Nanobody design against a DUF2190 domain-containing protein from Nitrobacteraceae

Target sequence: MTTELTGHNRSAVAGADLSASQNLIVKAQSDGTLVLAAAATDAIVGVLKNYPVSGHQAVYQFTGVTKVKAGGTINPGDFVTSNGSGAAVSTTTNGDTVIGRYVGTAAAASGDLIEVQMGIFRY

Starting nanobody, numbered sequentially along the chain: EVQLLESGGGLVQPGGSLRLSCAASGRTISNYNLAWFRQAPGKERELVSEILSSGSTYYADSVKGRFTISRDNSKNTLYLQMNSLKPEDTAVYYCNAYRVTEITFEQYWGQGTLVTVSS

Computed backbone of the complex, before any changes:
Amino acid sequence: MTTELTGHNRSAVAGADLSASQNLIVKAQSDGTLVLAAAATDAIVGVLKNYPVSGHQAVYQFTGVTKVKAGGTINPGDFVTSNGSGAAVSTTTNGDTVIGRYVGTAAAASGDLIEVQMGIFRY
Amino acid sequence: EVQLLESGGGLVQPGGSLRLSCAASGRTISNYNLAWFRQAPGKERELVSEILSSGSTYYADSVKGRFTISRDNSKNTLYLQMNSLKPEDTAVYYCNAYRVTEITFEQYWGQGTLVTVSS
């Protein structure tokens, strides 16, 4: 099975064990390390692509289309942000950090791996 | 495109040893990060060990001191030497390779090889 994603990637040191967190949303901490986002208002930087353990390089994608794990029902065209577990959820709330827009053609359910056109901004 | 094929699984008694191989084809894997994952029945797949293209290694706490990951770039092959096997090591073991550039991420999985540790 193969996966190739096209978009810009950056890396930073993992600040926690993220080996079970592939395709979840990550935030930057004040020391520059990456951890899972835990709230929609976090300093979200992108979607984790690899499976780093603490102290290893975490690779995240922040442009292009990427796959991210859904944390609830997401309808086509919804803007998405992070829930408390780093999973994507729909948002229309001012102040949320949007990571992008769901580009599928059918409603997605919690646990689905969804394609998001990345574009990080404050709603 | 990279194709990965695992081999070396089987039935072994507790305390025994097995060596898993993952033969890659399609491209050389010298600049890929390589890993072994395992999935026991009813459980999520978990990272067992990783060897980066730089040669740096990682081992899950549950296997440290018992398992050794290695790569032979001239044979395009990843290995996992598993010693002192326990019943809790019973799982399907999967080979993974990934490469990241500034603008791409590519990842490949093998089909898996079954390891059963029982009396």
């Amino acid at each position: 099975m193969t996966t190739e994603l096209t978009g810009h990637n950056r890396s930073a040191v993992a600040g926690a064990d993220l080996s079970a967190s592939q395709n979840l949303i990550v935030k930057a901490q004040s020391d520059g390390t990456l951890v899972l986002a835990a709230a929609a208002t976090d300093a979200i930087v992108g979607v984790l692509k690899n499976y780093p353990v603490s102290g290893h390089q975490a690779v995240y994608q922040f442009t292009g289309v990427t796959k991210v794990k859904a944390g609830g029902t997401i309808n086509p065209g919804d803007f998405v942000t992070s829930n408390g577990s780093g999973a994507a959820v729909s948002t229309t709330t001012n102040g949320d950090t949007v990571i992008g827009r769901y580009v599928g053609t059918a409603a997605a359910a919690s646990g689905d791996l969804i394609e998001v056109q990345m574009g990080i901004f404050r709603y | 495109e990279v194709q990965l094929l695992e081999s070396g699984g089987g039935l072994v008694q507790p305390g025994g040893s097995l060596r898993l191989s993952c033969a890659a084809s399609g491209r050389t894997i010298s600049n890929y990060n390589l890993a072994w994952f395992r999935q026991a029945p009813g459980k999520e797949r978990e990272l067992v060990s990783e060897i980066l293209s730089s040669g740096s290694t990682y081992y899950a706490d549950s296997v440290k001191g018992r398992f050794t990951i290695s790569r032979d770039n001239s044979k395009n092959t990843l290995y996992l030497q598993m010693n002192s096997l326990k019943p809790e090591d019973t799982a399907v073991y999967y080979c993974n390779a990934y490469r990241v550039t500034e603008i791409t991420f590519e990842q490949y999985w093998g089909q898996g090889t079954l390891v059963t540790v029982s009396s």

All structures and outcomes here were computed rather than measured, with the effect of each change inferred from a predicted complex.

The first trial, Q107Y, was predicted to render the binder much less potent than the starting design. In CDR3, Q107 had paired its backbone with target T3 and hydrogen bonded to target Q22. Tyrosine merely packed against T3, and a new contact between binder F105 and target N50 apparently could not compensate. The starting sequence remained the working design.

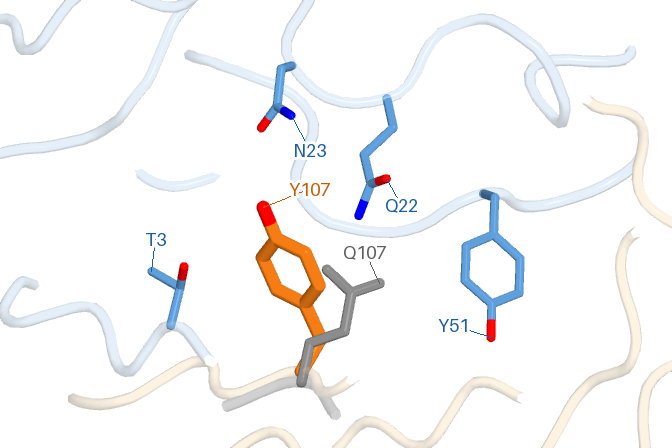
Q107Y with target T3, Q22, N23 and Y51, showing the old side chain in gray, the new one in orange and target residues in blue. Only one of the repeated predictions is pictured each time, with dashes for its possible hydrogen bonds; the text follows the consensus of the predictions, so the two can differ.

The predicted outcome of F105Y for engagement of the target was a large loss. F105, also in CDR3, had packed against target L5 and K49 and shared a backbone hydrogen bond with L5. With tyrosine the binder could not be placed reliably, suggesting that the site had little tolerance for an added hydroxyl.

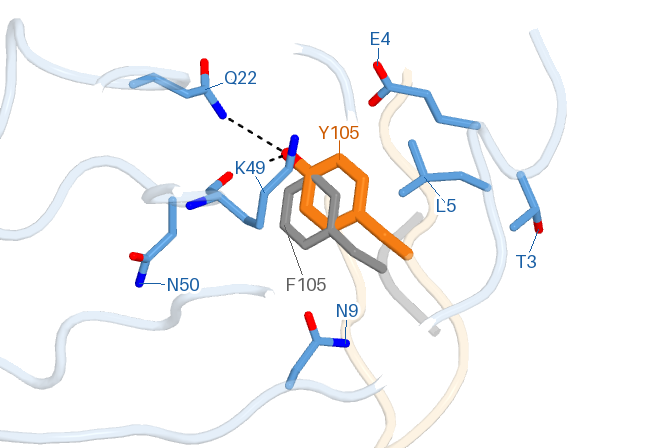
F105Y with target residues including L5, K49 and N50.

The bottom line on Y98F+F105Y was much poorer predicted binding. Y98 in CDR3 had lain against target N50 and Y51 and hydrogen bonded to N50, which a phenylalanine side chain cannot do. No dependable complex emerged, but F105Y had had that effect alone, so the cost of Y98F remained unknown.

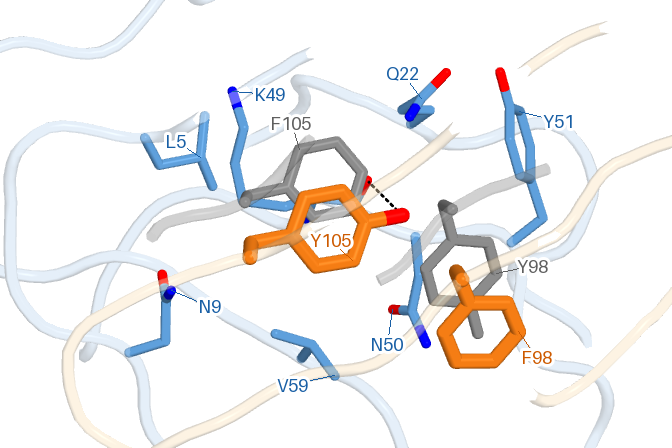
Y98F+F105Y with target residues including L5, K49, N50 and Y51.

T101Y was expected to make the binder far less potent. T101 in CDR3 had met target N9 through a backbone hydrogen bond, and with tyrosine the binder's position became uncertain. That contact alone did not explain the loss, though threonine may have helped shape the loop.

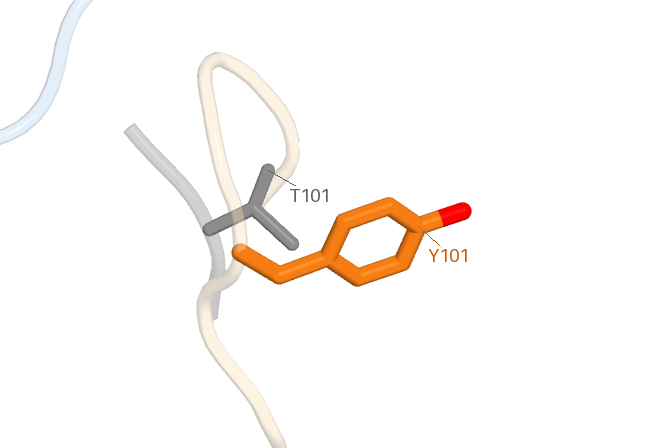
T101Y, with no target residue close enough to be drawn.

For F105P, the computed outcome was a large loss, again without a trustworthy binding arrangement. Proline removed the ring that had rested on target L5 and K49. It also restricts the backbone and lacks an amide hydrogen, which probably made it unsuited to pairing with L5.

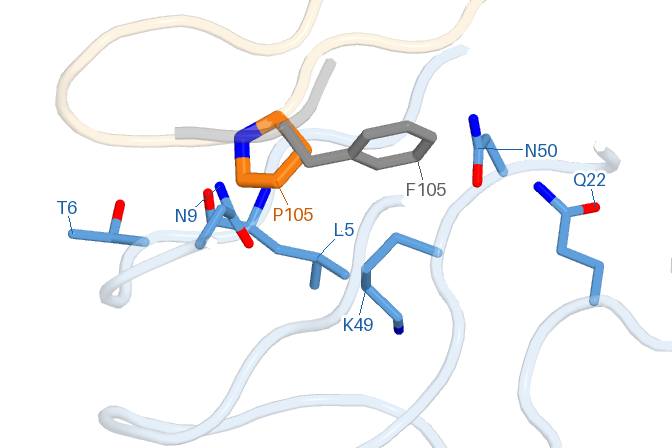
F105P laid onto the earlier design's pose, with target residues including L5, K49 and N50.

The bottom line on N96T was improved predicted binding. At the base of CDR3, asparagine had both packed against target Y51 and hydrogen bonded to it, whereas threonine kept only the packing. The contacts did not account for the gain, although a compact, less polar side chain may have suited the aromatic ring. N96T entered the working design.

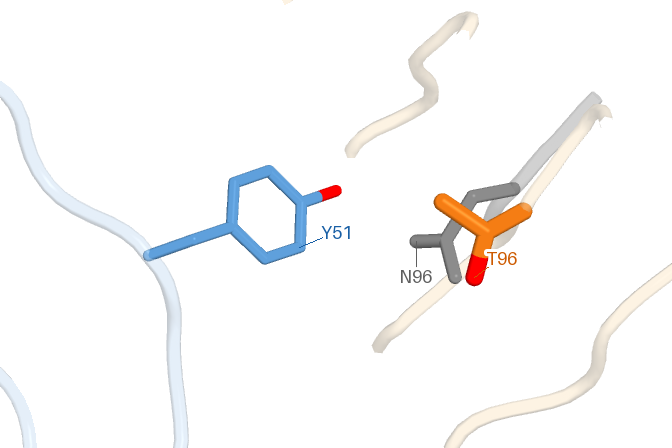
N96T with target Y51.

L52F was predicted to render the binder more potent. L52 in CDR2 had made no consistent contact with the target, while phenylalanine reached target H56. The larger ring plausibly extended the interface by packing against the histidine, and the change was carried forward.

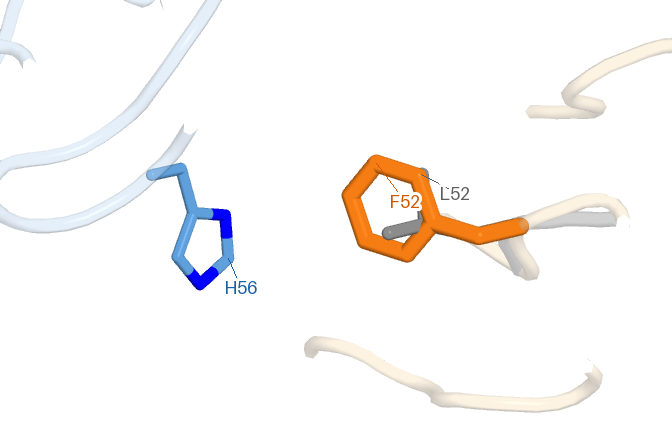
L52F with target H56.

The modelled outcome of Y32F+T104F was an improvement. Position 32 in CDR1 had no lasting target contact with either residue. In CDR3, F104 kept threonine's backbone hydrogen bond to target N9 and added packing against target E4 and L5. Its neighbour F105 gained contact with target T3 and recovered its hold on L5, which had lapsed since the start. The new packing offered a likely explanation, but neither change was tested alone. Both joined the working design.

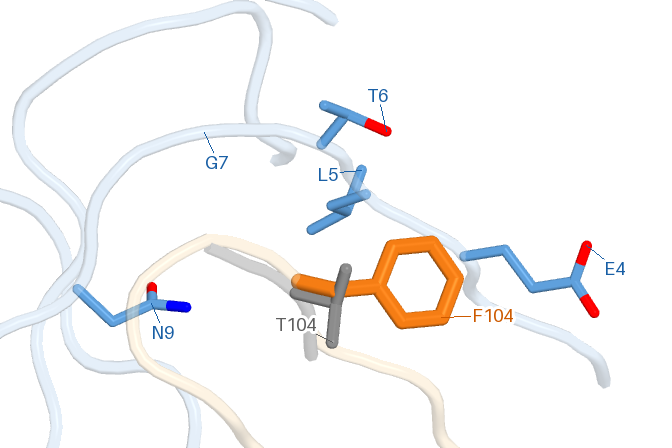
T104F with target E4, L5, T6, G7 and N9.

For F104S+Q107E, the bottom line was much poorer predicted binding. Serine kept the backbone bond to target N9 but gave up the packing on target E4 and L5, while glutamate preserved glutamine's bonds to target T3 and Q22. Binder F105 also lost target T3, and binder Y108 lost a hydrogen bond that the working design made to E4. Either the missing ring or the new charge could have contributed, and neither change was kept.

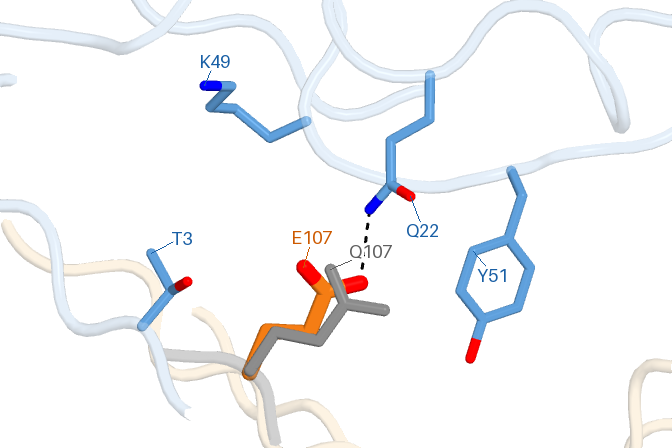
Q107E with target T3, Q22, K49 and Y51.

F105L was expected to leave the binder much less potent than the working design. Leucine still touched target K49 but lost the packing on target T3 and L5 and the backbone bond to L5. Binder F104, Y108 and W109 also lost contacts, with target L5, E4 and M1 respectively. Hydrophobicity alone seemed insufficient without the ring's size and flat shape.

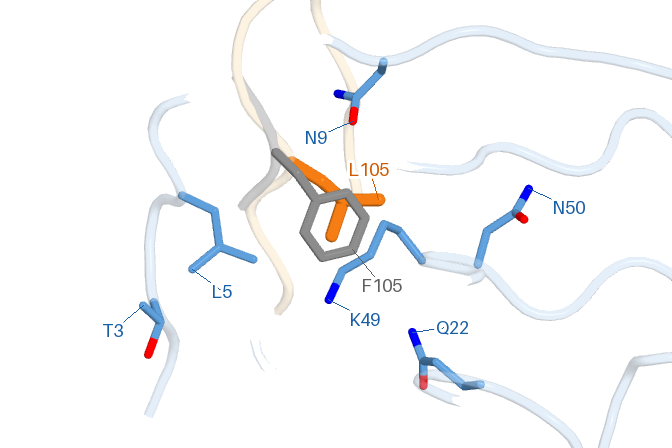
F105L with target residues including T3, L5 and K49.

The predicted outcome of I103P+F104L was a large loss. In CDR3, proline kept isoleucine's backbone bond to target G7 and added packing on target T6. Leucine only grazed target E4 and T6, lacking phenylalanine's packing and its backbone bond to target N9. Binder T101 and E102 lost their bonds to N9 too, suggesting a shifted loop that could not be assigned to either change alone.

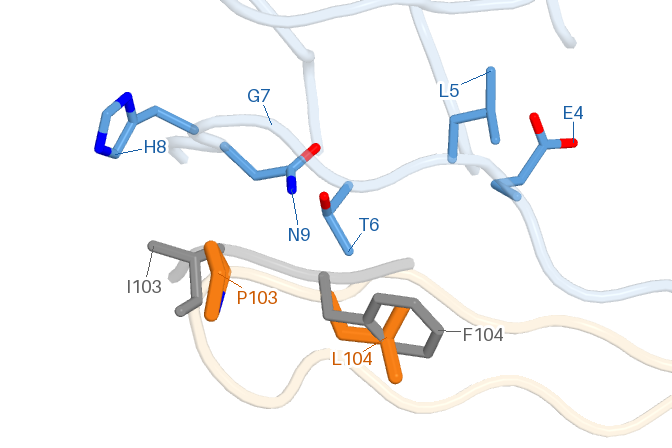
I103P+F104L with target residues including E4, L5, T6, G7 and N9.

The bottom line on Y98D+F105M was far poorer computed binding. The pair removed the ring lying on target N50 and Y51 along with the one lying on target T3, L5 and K49, and no reliable complex was obtained. A short, charged aspartate and a flexible methionine probably replaced those surfaces badly, though their separate effects were unresolved.

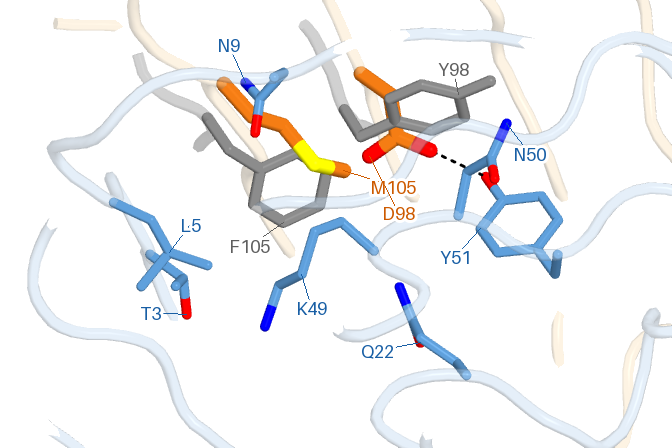
Y98D+F105M with target residues including T3, L5, K49, N50 and Y51.

Q107Y, now made in the updated working design, was predicted to render the binder much less potent. Tyrosine again traded the hydrogen bonds with target T3 and Q22 for packing on T3. Binder T96 gained a hydrogen bond to target Y51 while binder L47 lost contact with it, and binder F105 exchanged target T3 for N50. The bulky ring appeared to disturb the fit in both backgrounds.

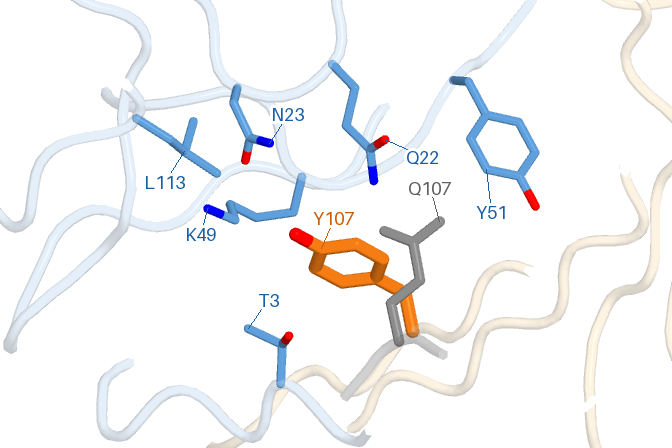
Q107Y with target residues including T3, Q22, K49 and Y51.

The modelled outcome of F104E was a loss. The backbone bond to target N9 survived, but the packing on target E4 and L5 gave way to a negative charge near E4, which probably repelled it. Binder F105 lost its contact with target T3, and binder Y108 and W109 lost their hydrogen bonds to target E4 and M1.

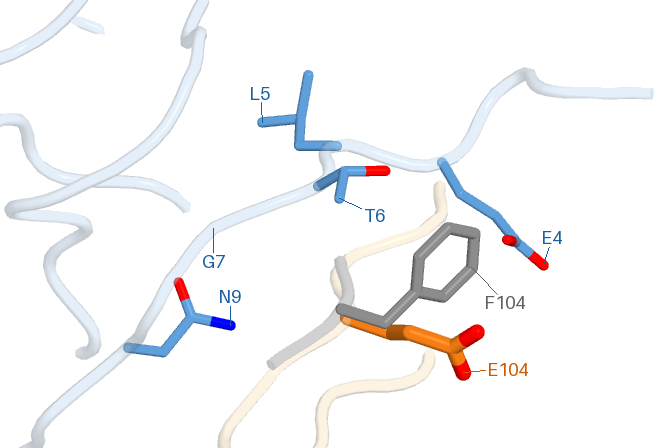
F104E with target E4, L5, T6, G7 and N9.

With F105G, the bottom line was much poorer predicted binding. Glycine retained the backbone bond to target L5 but had no side chain to pack against target T3, L5 and K49. Hydrogen bonds from binder I103, F104 and Y108 to target G7, N9 and E4 also disappeared, suggesting that the ring had steadied the surrounding loop.

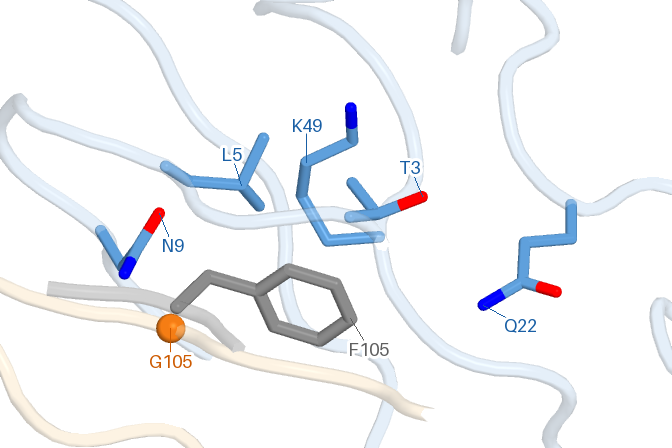
F105G with target residues including T3, L5 and K49.

Q107V was expected to make the binder far less potent. Valine's short, nonpolar side chain could not reproduce glutamine's hydrogen bond to target Q22, and the binder could not be positioned with confidence. Together with the tyrosine results, this pointed to a need for a slender polar side chain.

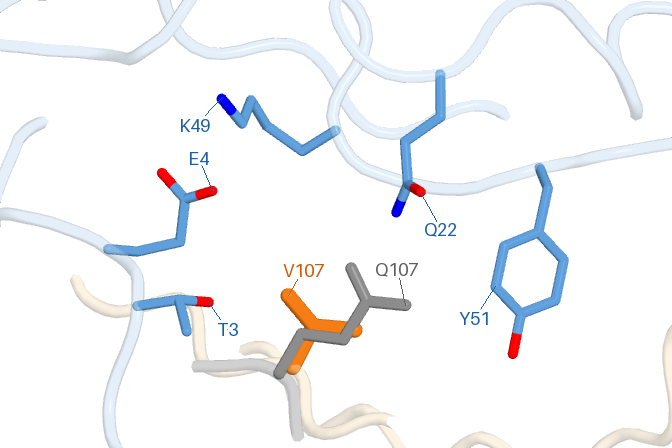
Q107V with target residues including T3 and Q22.

The predicted outcome of I103R+Y108H was a loss. Arginine packed against target H8 and hydrogen bonded to it, but the backbone bond to target G7 was gone. At CDR3 position 108, histidine kept the packing on target T2 and hydrogen bonded to T2 instead of target E4. Binder E1 gained contact with T2, while binder F105 lost target T3. The new contacts apparently did not repay the old, though neither change was isolated.

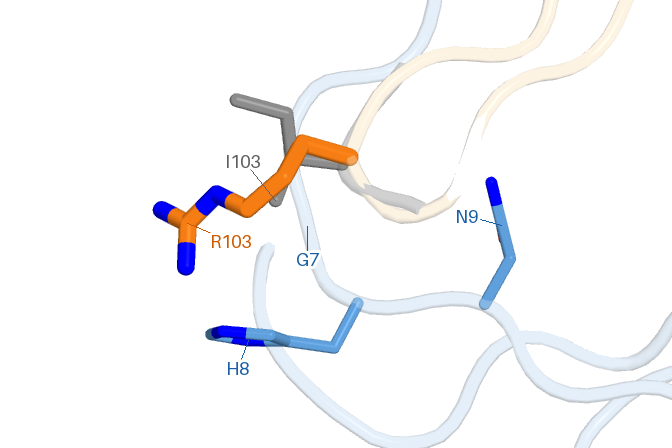
I103R with target G7, H8 and N9.

The bottom line on N31G+F104S was poorer predicted binding. Position 31 in CDR1 made no regular target contact before or after. Serine again kept only the backbone bond to target N9, and the contacts of binder F105 with target T3 and binder Y108 with target E4 went as well. Losing the ring was the likelier cause, although glycine could have acted indirectly. The milder loss than with F104S+Q107E hinted that Q107E had carried a cost of its own.

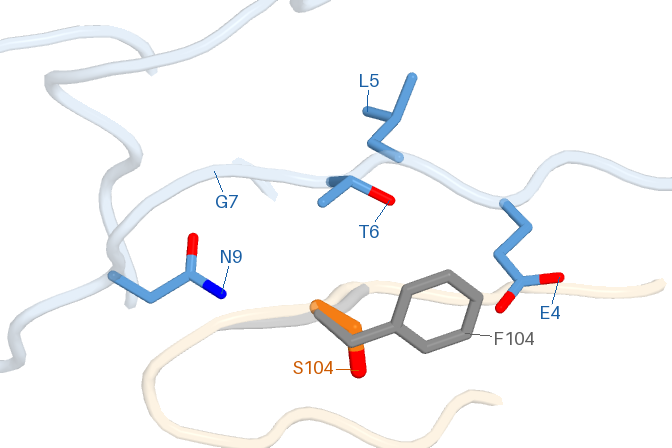
F104S with target E4, L5, T6, G7 and N9.

The best design overall was Y32F+L52F+N96T+T104F, which had a confidently modelled interface and was predicted to bind much better than the start.

Its sequence was: EVQLLESGGGLVQPGGSLRLSCAASGRTISNFNLAWFRQAPGKERELVSEIFSSGSTYYADSVKGRFTISRDNSKNTLYLQMNSLKPEDTAVYYCTAYRVTEIFFEQYWGQGTLVTVSS

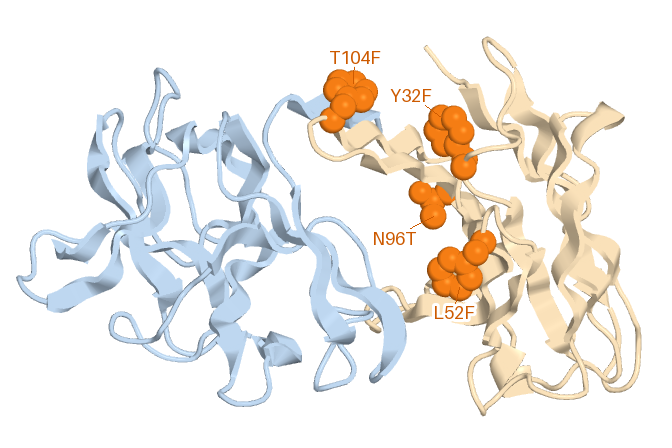
The whole final complex, with the target in pale blue, the binder in pale orange and side chains that differ from the start as orange spheres.

The predictions favored a binder whose CDR3 ran along the target's N-terminal segment, from M1 to N9, held by backbone hydrogen bonds from binder positions 101 to 105, 107 and 109. They most clearly favored phenylalanine at binder position 105, against target T3, L5 and K49, and glutamine at 107, reaching target Q22. Phenylalanine was also preferred at 104, over target E4 and L5, as was threonine over tyrosine at 101.

On the adjoining surface, the favored design surrounded target Y51 with binder A35, F37, L47, E50, a compact T96 and Y98, whose side chain also hydrogen bonded to target N50. An aromatic ring at binder position 52 was favored against target H56. Keeping Y98, I103 and Y108 was the cautious reading, since they were changed only in pairs. The predictions argued against tyrosine, leucine, proline or glycine at 105, bulky or nonpolar replacements at 107, a negative charge at 104 beside target E4, and changes that exchanged the backbone pairing for new side-chain contacts.